# Reading Binder Substitutions: A Nanobody Against IbaG

The target is the acid stress protein IbaG, and the sequence used may be only one domain of it. The binder is a nanobody. Both chains are numbered sequentially from their first residue.

Target sequence: MKYKKIEKLLKINICLEQVFVSGENNHINIVVIGDVFIGMNQVKRQQLVYEPLMKYFSDETIHSINIEAYSLKEWKKNKLLK

Starting nanobody: QVQLQESGGGVVGPGGSLRLACAFSGRISSTTEFAWFRQTPGEERDFVAAINWGNGNTSYGDFVEGRFTITRDNAKNTVNLQMNFLKPEDTADYYCAAFNLGGGNEVKLYWGQGTQVTVSS

Computed backbone of the complex, before any changes:
């Protein structure tokens, strides 16, 4: 199943605490949590996440990937604001 | 929207060279990544090479082993793949792709229609 493949690729290639992958039809949603992102702006975080996907997972039916990347502190704050 | 059109494919003997071009139109930015992939029937697409449009940083698939070079041409709105020392294993359909930030957290993916490369002895 492609969501599990994406999860595995991200965990192997990036030092992450948590990965959530979901999707529908031609769109993938990725939430990654890890302190590797501290000091990175959103463009750098997106690049870090999509590079292993670009290299090792290609599915021509996917039209867009939504990437949310958080540090552990940011993730805890995001949960509290919900 | 980004449209991509590949060209330059053909038939060549082992050890030969080909130069692929990817002409693009539409909205891109300094963060857009262009990439080449290749595919044989019944298999998933393999990553060949990528270039960042803004800063020119490149990366290559392991099987390339220094034989291919990806470049950009800002004046012509093209991304090119110089392929040297071609092997029969390089026979595939070659696709250009663009990974474009759509705004916020979204990365949009665009694919070309492909160009065939055949390396025959």
């Amino acid at each position: 199943m492609k969501y599990k493949k994406i999860e595995k690729l991200l965990k192997i290639n990036i030092c992450l605490e948590q990965v959530f992958v979901s999707g529908e039809n031609n769109h993938i949603n990725i939430v990654v949590i890890g302190d590797v992102f501290i000091g990175m702006n959103q463009v750098k975080r997106q690049q870090l996440v999509y590079e292993p996907l670009m290299k090792y997972f290609s599915d021509e039916t996917i039209h867009s990937i939504n990437i949310e990347a958080y540090s552990l502190k940011e993730w805890k704050k995001n949960k509290l604001l919900k | 929207q980004v449209q991509l059109q590949e060209s330059g494919g053909g038939v060549v003997g082992p050890g030969g060279s080909l130069r692929l071009a990817c002409a693009f139109s539409g909205r891109i930015s300094s963060t857009t990544e262009f990439a080449w992939f290749r595919q044989t029937p019944g298999e998933e697409r393999d990553f060949v090479a990528a270039i960042n449009w803004g800063n020119g940083n490149t990366s290559y698939g392991d099987f390339v082993e220094g034989r291919f070079t990806i470049t950009r041409d800002n004046a012509k709105n093209t991304v090119n793949l110089q392929m040297n020392f071609l092997k029969p294993e390089d026979t595939a359909d070659y696709y250009c792709a663009a990974f474009n930030l759509g705004g916020g957290n979204e990365v949009k993916l665009y694919w070309g229609q492909g160009t065939q490369v055949t390396v025959s002895s």

The structures and every effect on binding described here were computed by a structure prediction model; none was measured in a laboratory.

## Design 1: E33T, N105L, L109I

The starting nanobody was the first baseline. In its CDR1, Glu33 rested against the target's Tyr50. In CDR3, Asn105 paired backbone to backbone with the target's Ile67 and touched Glu68, while Leu109 paired the same way with His63 and lay against His63, Ser64 and Ile65.

If I had to sum up the predicted effect of E33T, N105L and L109I in a word, it would be neutral. The baseline was kept.

Thr33 formed a hydrogen bond to Tyr50, and Leu105 added a backbone hydrogen bond to Gln46. Both CDR3 backbone pairings survived, which may be why such different side chains were tolerated. With three substitutions together, small gains and losses could also have cancelled.

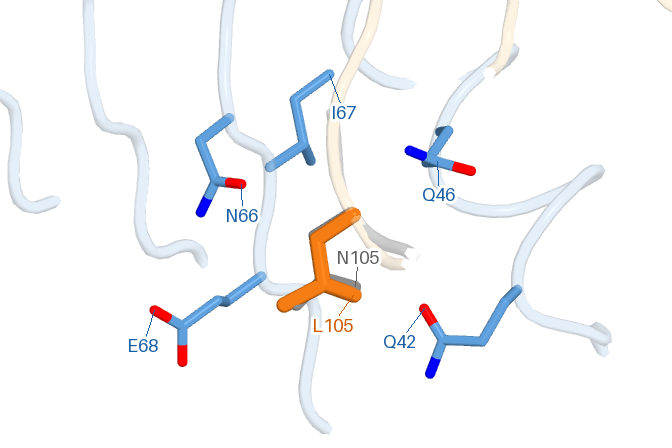
Close-up of N105L, with the old side chain in gray, the new one in orange and the target's Gln42, Gln46, Asn66, Ile67 and Glu68 in blue. These views use one predicted model apiece and draw its polar contacts as dashes; only those that persist from model to model count as bonds in the text.

## Design 2: E33I, L101P, L109I

This design again began from the starting nanobody. Glu33 and Leu109 had the contacts just described, and Leu101, in CDR3, sat against the target's Val43.

Predicted binding after E33I, L101P and L109I was weaker, so the baseline did not change.

Ile33 spread over Tyr50, Glu51 and Met54, but Pro101 made only marginal contact with Gln46 and Tyr50. Further away, the binder's Glu44 lost its salt bridge with the target's Lys5, and Arg45 lost a backbone hydrogen bond to Ser58. The loss of those polar contacts probably contributed, though the model cannot say which substitution caused it.

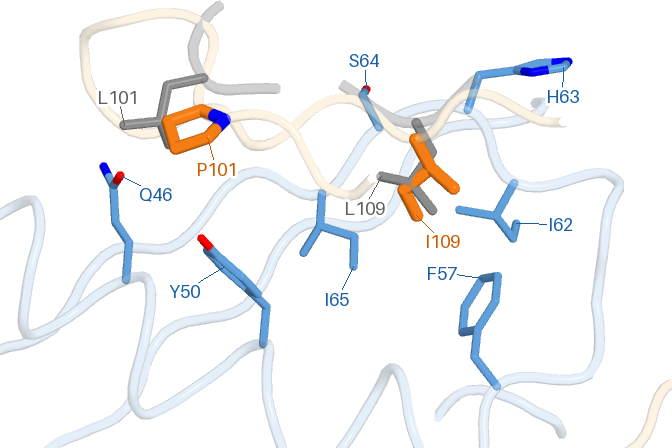
Close-up of L109I and L101P, with the target's Gln46, Tyr50, Phe57, Ile62, His63, Ser64 and Ile65.

## Design 3: F99Y, L109I

Phe99, in CDR3, rested on the target's Met54. Leu109 was replaced by isoleucine once more, this time with only one partner.

As far as binding the target goes, F99Y with L109I was predicted to be beneficial. This design became the new baseline.

Tyr99 kept Met54 and also reached Tyr50. Ile109 held its backbone pairing with His63 and still covered His63 and Ile65, and Asn105 gained a backbone hydrogen bond to Gln46. The likely reason is the wider contact around residue 99, where one aromatic ring replaced another. L109I had also been present in the two earlier designs, with different results, so its own share is unknown.

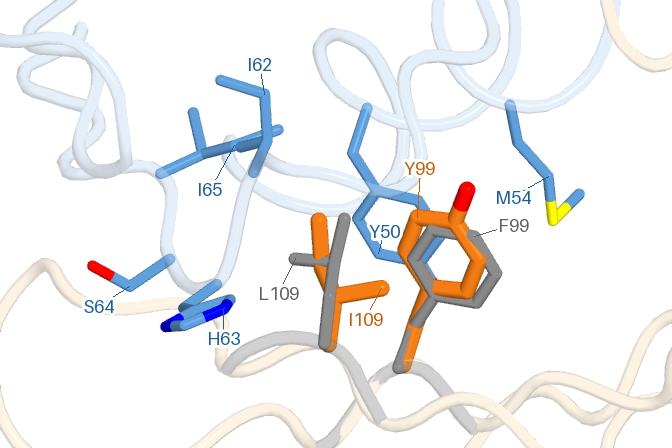
Close-up of L109I and F99Y, with the target's Tyr50, Met54, Ile62, His63, Ser64 and Ile65.

## Design 4: V107M

Val107 lies in the CDR3 stretch that runs alongside a strand of the target. In the baseline it paired backbone to backbone with the target's Ile65 and touched Tyr50.

Here is the takeaway for V107M: predicted binding deteriorated, and by a wide margin. The baseline stayed.

Met107 kept both contacts and even added side-chain contact with Ile65. Around it, however, Glu33 no longer rested on Tyr50, and Asn105 lost its backbone hydrogen bond to Gln46 and its contact with Ile67. The longer side chain may have disturbed its neighbours, but new contacts appeared too, so the contacts do not fully explain so large a drop.

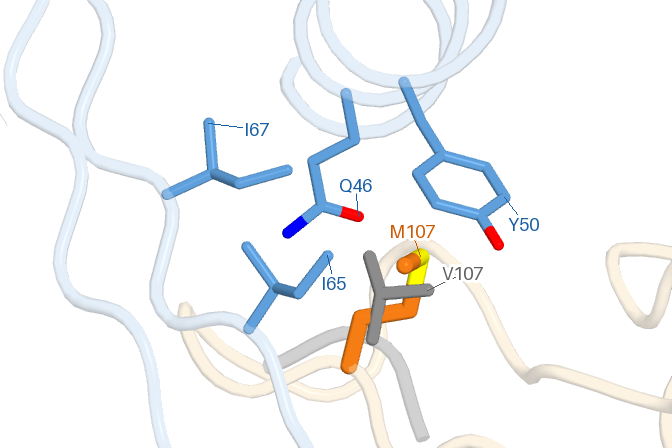
Close-up of V107M, with the target's Gln46, Tyr50, Ile65 and Ile67.

## Design 5: E33D

Glu33 still leaned on the target's Tyr50, with its negative charge close to that of the target's Glu51. Aspartate has the same charge on a shorter side chain.

Under the E33D variant, interaction with the target was predicted to be favoured, and the design became the new baseline.

Asp33 stayed against Tyr50 and gained a hydrogen bond to it. The unfavourable closeness to Glu51 remained, so relief from repulsion is not the explanation. More likely, the shorter acid suited the tyrosine better. As the only substitution, E33D can take the credit itself.

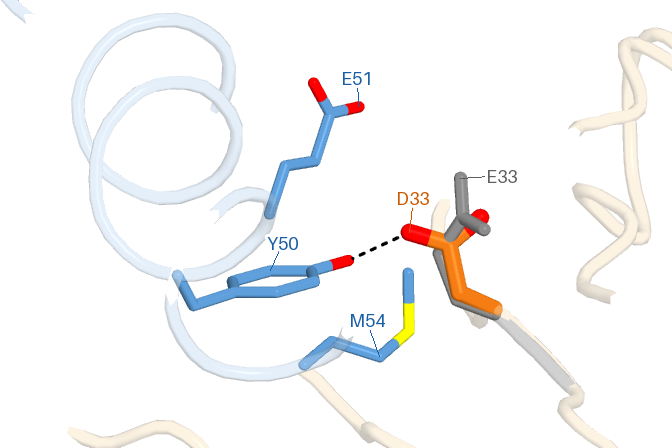
Close-up of E33D, with the target's Tyr50, Glu51 and Met54.

## Design 6: T31L

Thr31, in CDR1, sat against the target's Val43, and its backbone formed a hydrogen bond to Gln47. Leucine is larger and has no hydroxyl group.

If I had to sum up T31L in a word, it would be worse, and the predicted loss was large. The baseline was retained.

Leu31 had no lasting contact with the target. Asp33 also lost both its hydrogen bond to Tyr50 and its packing there, and Phe37 came away from Met54. A bulkier, nonpolar side chain apparently did not suit this spot, even with a valine nearby, and the damage extended along the loop.

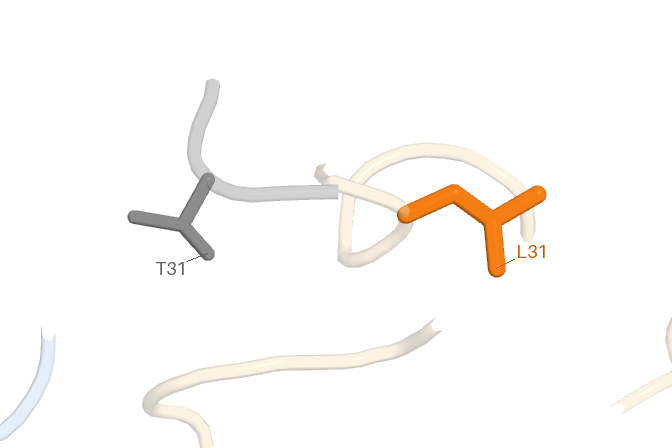
Close-up of T31L, with the old binder laid onto the new pose; no target residue is close enough to be drawn.

## Design 7: A50P, L101N

Ala50, in CDR2, touched the target's Met54. Leu101 by now lay against Val43, Gln46 and Tyr50.

Predicted binding after A50P and L101N was much weaker, and the baseline held its place.

The model did not settle on a placement that could be trusted, so no new contacts can be read. Asparagine is polar where leucine had been greasy, which may have cost contact with Val43 and Tyr50. Proline's rigidity at position 50 is an equally open suspect, since the two were never separated.

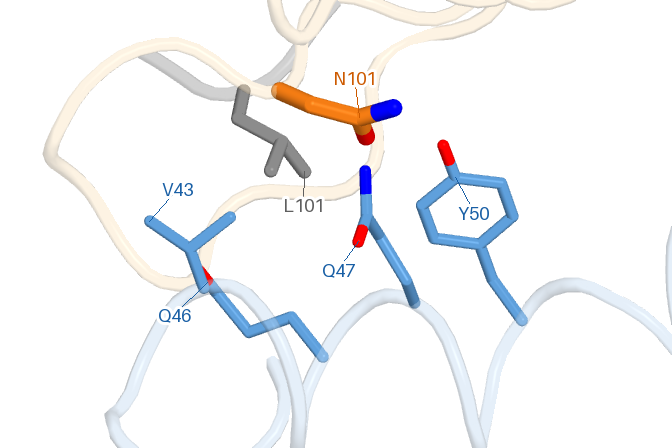
Close-up of L101N, with the variant laid onto the earlier design's pose and the target's Val43, Gln46, Gln47 and Tyr50.

## Design 8: Y99I, G104F, I109Y

All three positions are in CDR3. Tyr99 covered the target's Tyr50 and Met54, Gly104 gave a backbone hydrogen bond to Gln46, and Ile109 paired with His63 while resting on His63 and Ile65.

As far as binding the target goes, Y99I, G104F and I109Y together were predicted to be strongly detrimental. The baseline was unchanged.

Ile99 kept Tyr50 but not Met54. Phe104 only grazed Gln46, without the backbone hydrogen bond, and Tyr109 kept its pairing but no longer rested on His63. Two large rings had replaced smaller residues, and crowding is a fair guess. The design does not show which substitution did most harm.

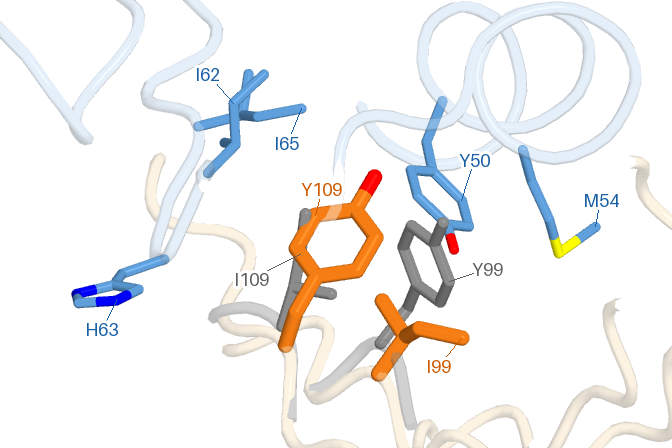
Close-up of I109Y and Y99I, with the target's Tyr50, Met54, Ile62, His63 and Ile65.

## Design 9: S59K, I109M

Ser59, at the end of CDR2, made slight contact with the target's Lys55. Ile109 held its place beside His63 and Ile65.

Here is the takeaway for S59K with I109M: predicted binding deteriorated sharply. The baseline carried on.

No reliable arrangement emerged, so the new contacts are unknown. Lysine would have brought a positive charge towards Lys55, which carries the same charge, and that repulsion may have hurt. The flexible methionine is just as possible a cause.

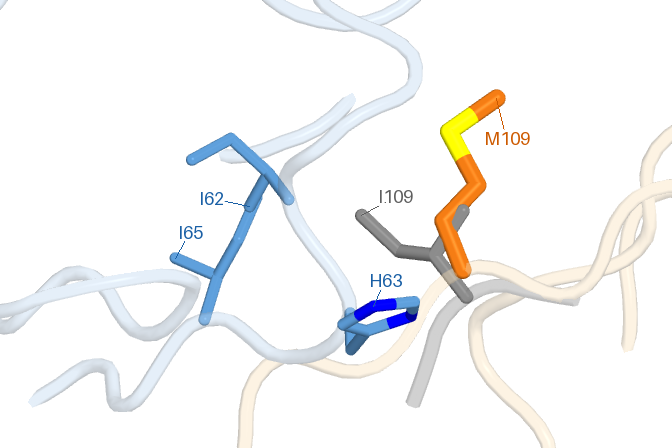
Close-up of I109M, with the variant laid onto the earlier design's pose and the target's Ile62, His63 and Ile65.

## Design 10: D33L, G104Y, V107Q

Asp33 held its hydrogen bond to the target's Tyr50, Gly104 its backbone hydrogen bond to Gln46, and Val107 its pairing with Ile65 and contact with Tyr50.

Under the variant with D33L, G104Y and V107Q, interaction with the target was predicted to be strongly disfavoured. The baseline remained.

The predicted complex was too uncertain to interpret residue by residue. Leucine cannot replace aspartate's side-chain hydrogen bond, which is one plausible loss among three changes.

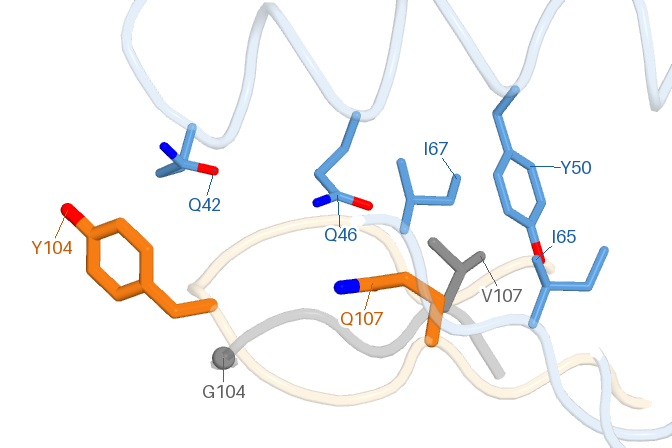
Close-up of V107Q and G104Y, with the target's Gln42, Gln46, Tyr50, Ile65 and Ile67.

## Design 11: A35L, Y99D, V107S

Ala35, in CDR1, touched the target's Met54. Tyr99 covered Tyr50 and Met54, and Val107 was placed as before.

If I had to sum up A35L, Y99D and V107S in a word, it would be worse, by a large predicted margin. The baseline stood.

Again, the model gave no dependable pose. Aspartate put a charge where an aromatic ring had met Tyr50 and Met54, a poor exchange on general grounds. The other two substitutions may have mattered as much.

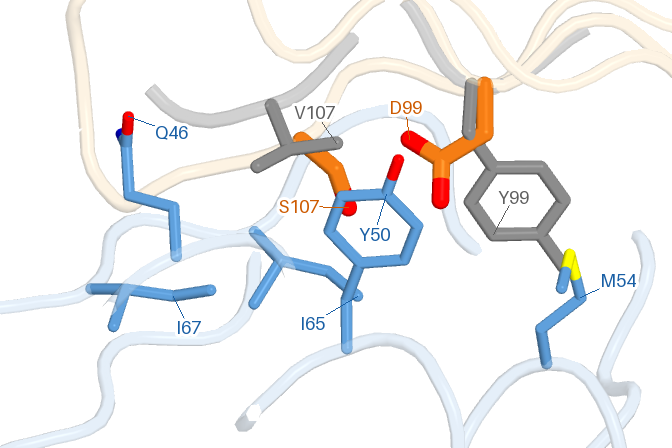
Close-up of V107S and Y99D, with the variant laid onto the earlier design's pose and the target's Gln46, Tyr50, Met54, Ile65 and Ile67.

## Design 12: Y99F, G104Q, N105G

Tyr99 and Gly104 had the contacts already given. Asn105 formed a hydrogen bond to the target's Gln42, a backbone hydrogen bond to Gln46 and a backbone pairing with Ile67, which it also touched.

Predicted binding after Y99F, G104Q and N105G was far weaker, so the baseline was not replaced.

Phe99 kept both of its partners. Gln104 only skimmed Gln46 and Asn66, and Gly105 retained nothing but the pairing with Ile67. Losing the asparagine side chain removed the link to Gln42, a likely part of the cost, though G104Q came with it.

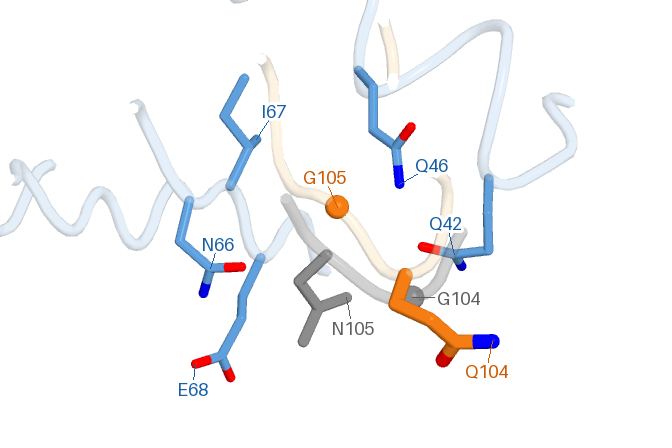
Close-up of N105G and G104Q, with the target's Gln42, Gln46, Asn66, Ile67 and Glu68.

## Design 13: I109A

Ile109 paired backbone to backbone with the target's His63, and its side chain covered His63 and Ile65. Alanine shortens that side chain to a single methyl group.

As far as binding the target goes, I109A was predicted to be detrimental, and severely so. The baseline was kept.

Ala109 held the backbone pairing but lost all the side-chain contact. Leu101 also let go of Val43 and Gln46, and Phe47 of Met54. The simplest inference is that the pairing was not enough without a side chain large enough to cover the strand.

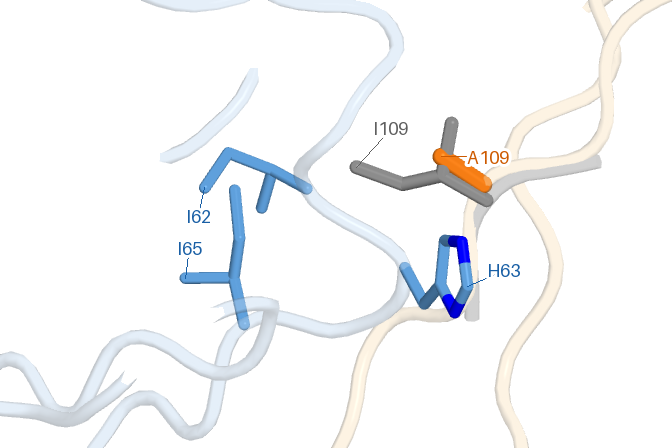
Close-up of I109A, with the target's Ile62, His63 and Ile65.

## Design 14: S59R, Y99I, L101P

Ser59 barely met the target's Lys55, Tyr99 rested on Tyr50 and Met54, and Leu101 on Val43, Gln46 and Tyr50. Y99I and L101P had each appeared before, in other company.

Here is the takeaway for S59R, Y99I and L101P: predicted binding improved, and the design became the new baseline.

Arg59 formed a salt bridge with the target's Glu51 and lay along Lys55. Ile99 and Pro101 kept every contact of the residues they replaced. The new pairing of opposite charges is the clearest likely gain, but the three substitutions were never tested apart.

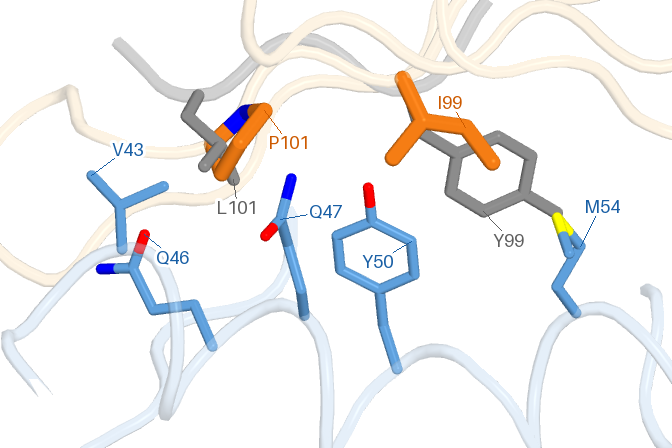
Close-up of L101P and Y99I, with the target's Val43, Gln46, Gln47, Tyr50 and Met54.

## Design 15: N105Y

Asn105 now had a hydrogen bond to the target's Gln42 and its backbone pairing with Ile67. Tyrosine is much larger and aromatic.

Under the N105Y variant, interaction with the target was predicted to be essentially unaffected. The baseline stayed in place.

Tyr105 kept the pairing, gained a backbone hydrogen bond to Gln46 and rested on Glu68. In exchange, the link to Gln42 went, Gly104 lost its own backbone hydrogen bond to Gln42, and Phe37 left Met54. Gains and losses seem to have balanced.

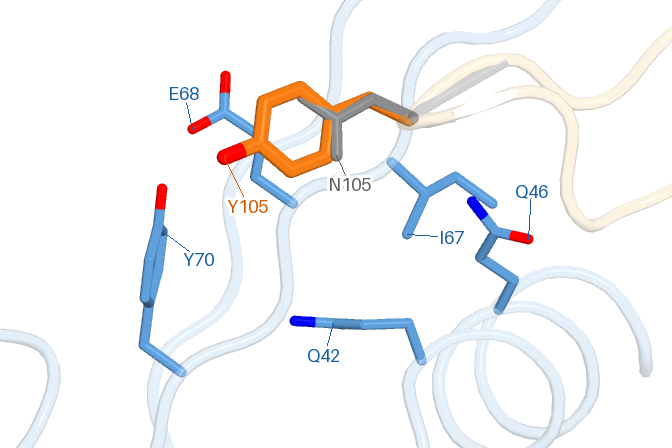
Close-up of N105Y, with the target's Gln42, Gln46, Ile67, Glu68 and Tyr70.

## Design 16: T31V, P101L, G104K

Thr31 touched the target's Val43 and gave a backbone hydrogen bond to Gln47. Pro101 lay on Val43, Gln46 and Tyr50, and the backbone of Gly104 reached both Gln42 and Gln46.

If I had to sum up T31V, P101L and G104K in a word, it would be worse, with a large predicted drop. The baseline was not displaced.

Val31 and Lys104 had no stable contact with the target, Leu101 lost Tyr50, and Asp33 lost its hydrogen bond to Tyr50. Valine is close to threonine in size but lacks its hydroxyl, so polarity may matter at position 31. The three effects cannot be separated.

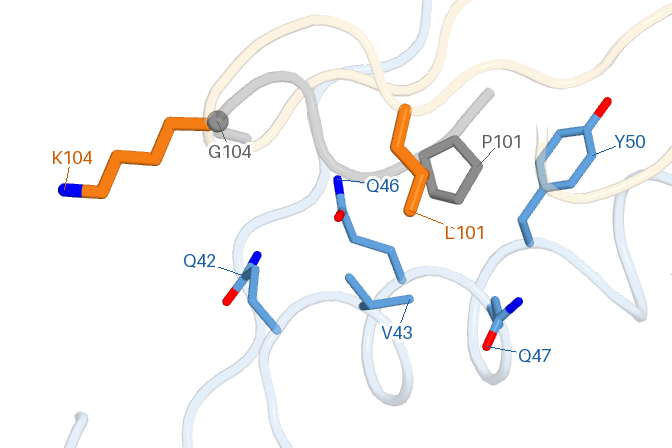
Close-up of P101L and G104K, with the target's Gln42, Val43, Gln46, Gln47 and Tyr50.

## The Best Design

The best design overall was the one made by S59R, Y99I and L101P. Relative to the start it carried E33D, S59R, F99I, L101P and L109I, and it was predicted to bind far better.

Final nanobody: QVQLQESGGGVVGPGGSLRLACAFSGRISSTTDFAWFRQTPGEERDFVAAINWGNGNTRYGDFVEGRFTITRDNAKNTVNLQMNFLKPEDTADYYCAAINPGGGNEVKIYWGQGTQVTVSS

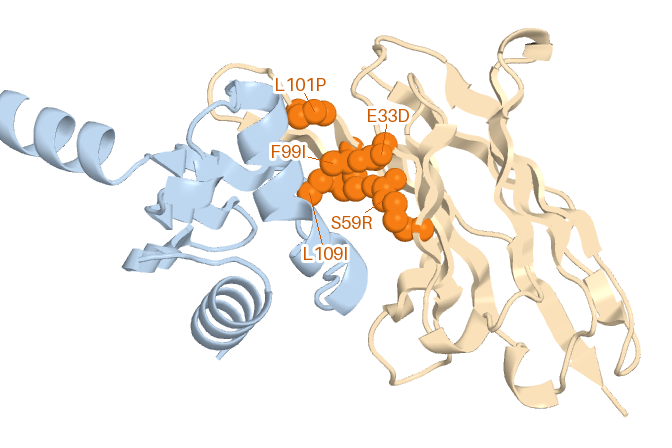
The whole final complex, with the target in pale blue, the binder in pale orange and the side chains that differ from the start as orange spheres.

## What This Target Wants from a Binder

The predictions favor a CDR3 that pairs with the target's strand at His63, Ile65 and Ile67, backed by side chains of the right size. At position 109, a branched aliphatic residue is the safest choice: leucine and isoleucine both appeared in workable designs, while alanine alone was costly. Tyrosine and methionine also fared badly there, but in company. At 107, valine is best kept. Methionine alone was harmful, and glutamine and serine did no better in mixed designs.

The helix surface around Val43, Tyr50 and Met54 favors nonpolar contact from positions 99 and 101. Isoleucine at 99 and proline at 101 worked in the best design but not in every combination, so their value depends on context. Charged or polar replacements there are poor bets, though none was isolated.

Position 33 favors a short acid that can hydrogen-bond to Tyr50, and position 31 favors threonine. Near Glu51 and Lys55, arginine at 59 looks promising and lysine does not, with partners clouding both results.

Gly104 is best left alone: phenylalanine, tyrosine, glutamine and lysine all accompanied large predicted losses, though never by themselves. Position 105 is more forgiving, since tyrosine was neutral there, provided the backbone pairing with Ile67 is kept. That pairing alone did not rescue the design with glycine.

The broader lesson is to preserve the backbone pairings first, then fit the side chains around them, and to test promising substitutions singly before trusting them.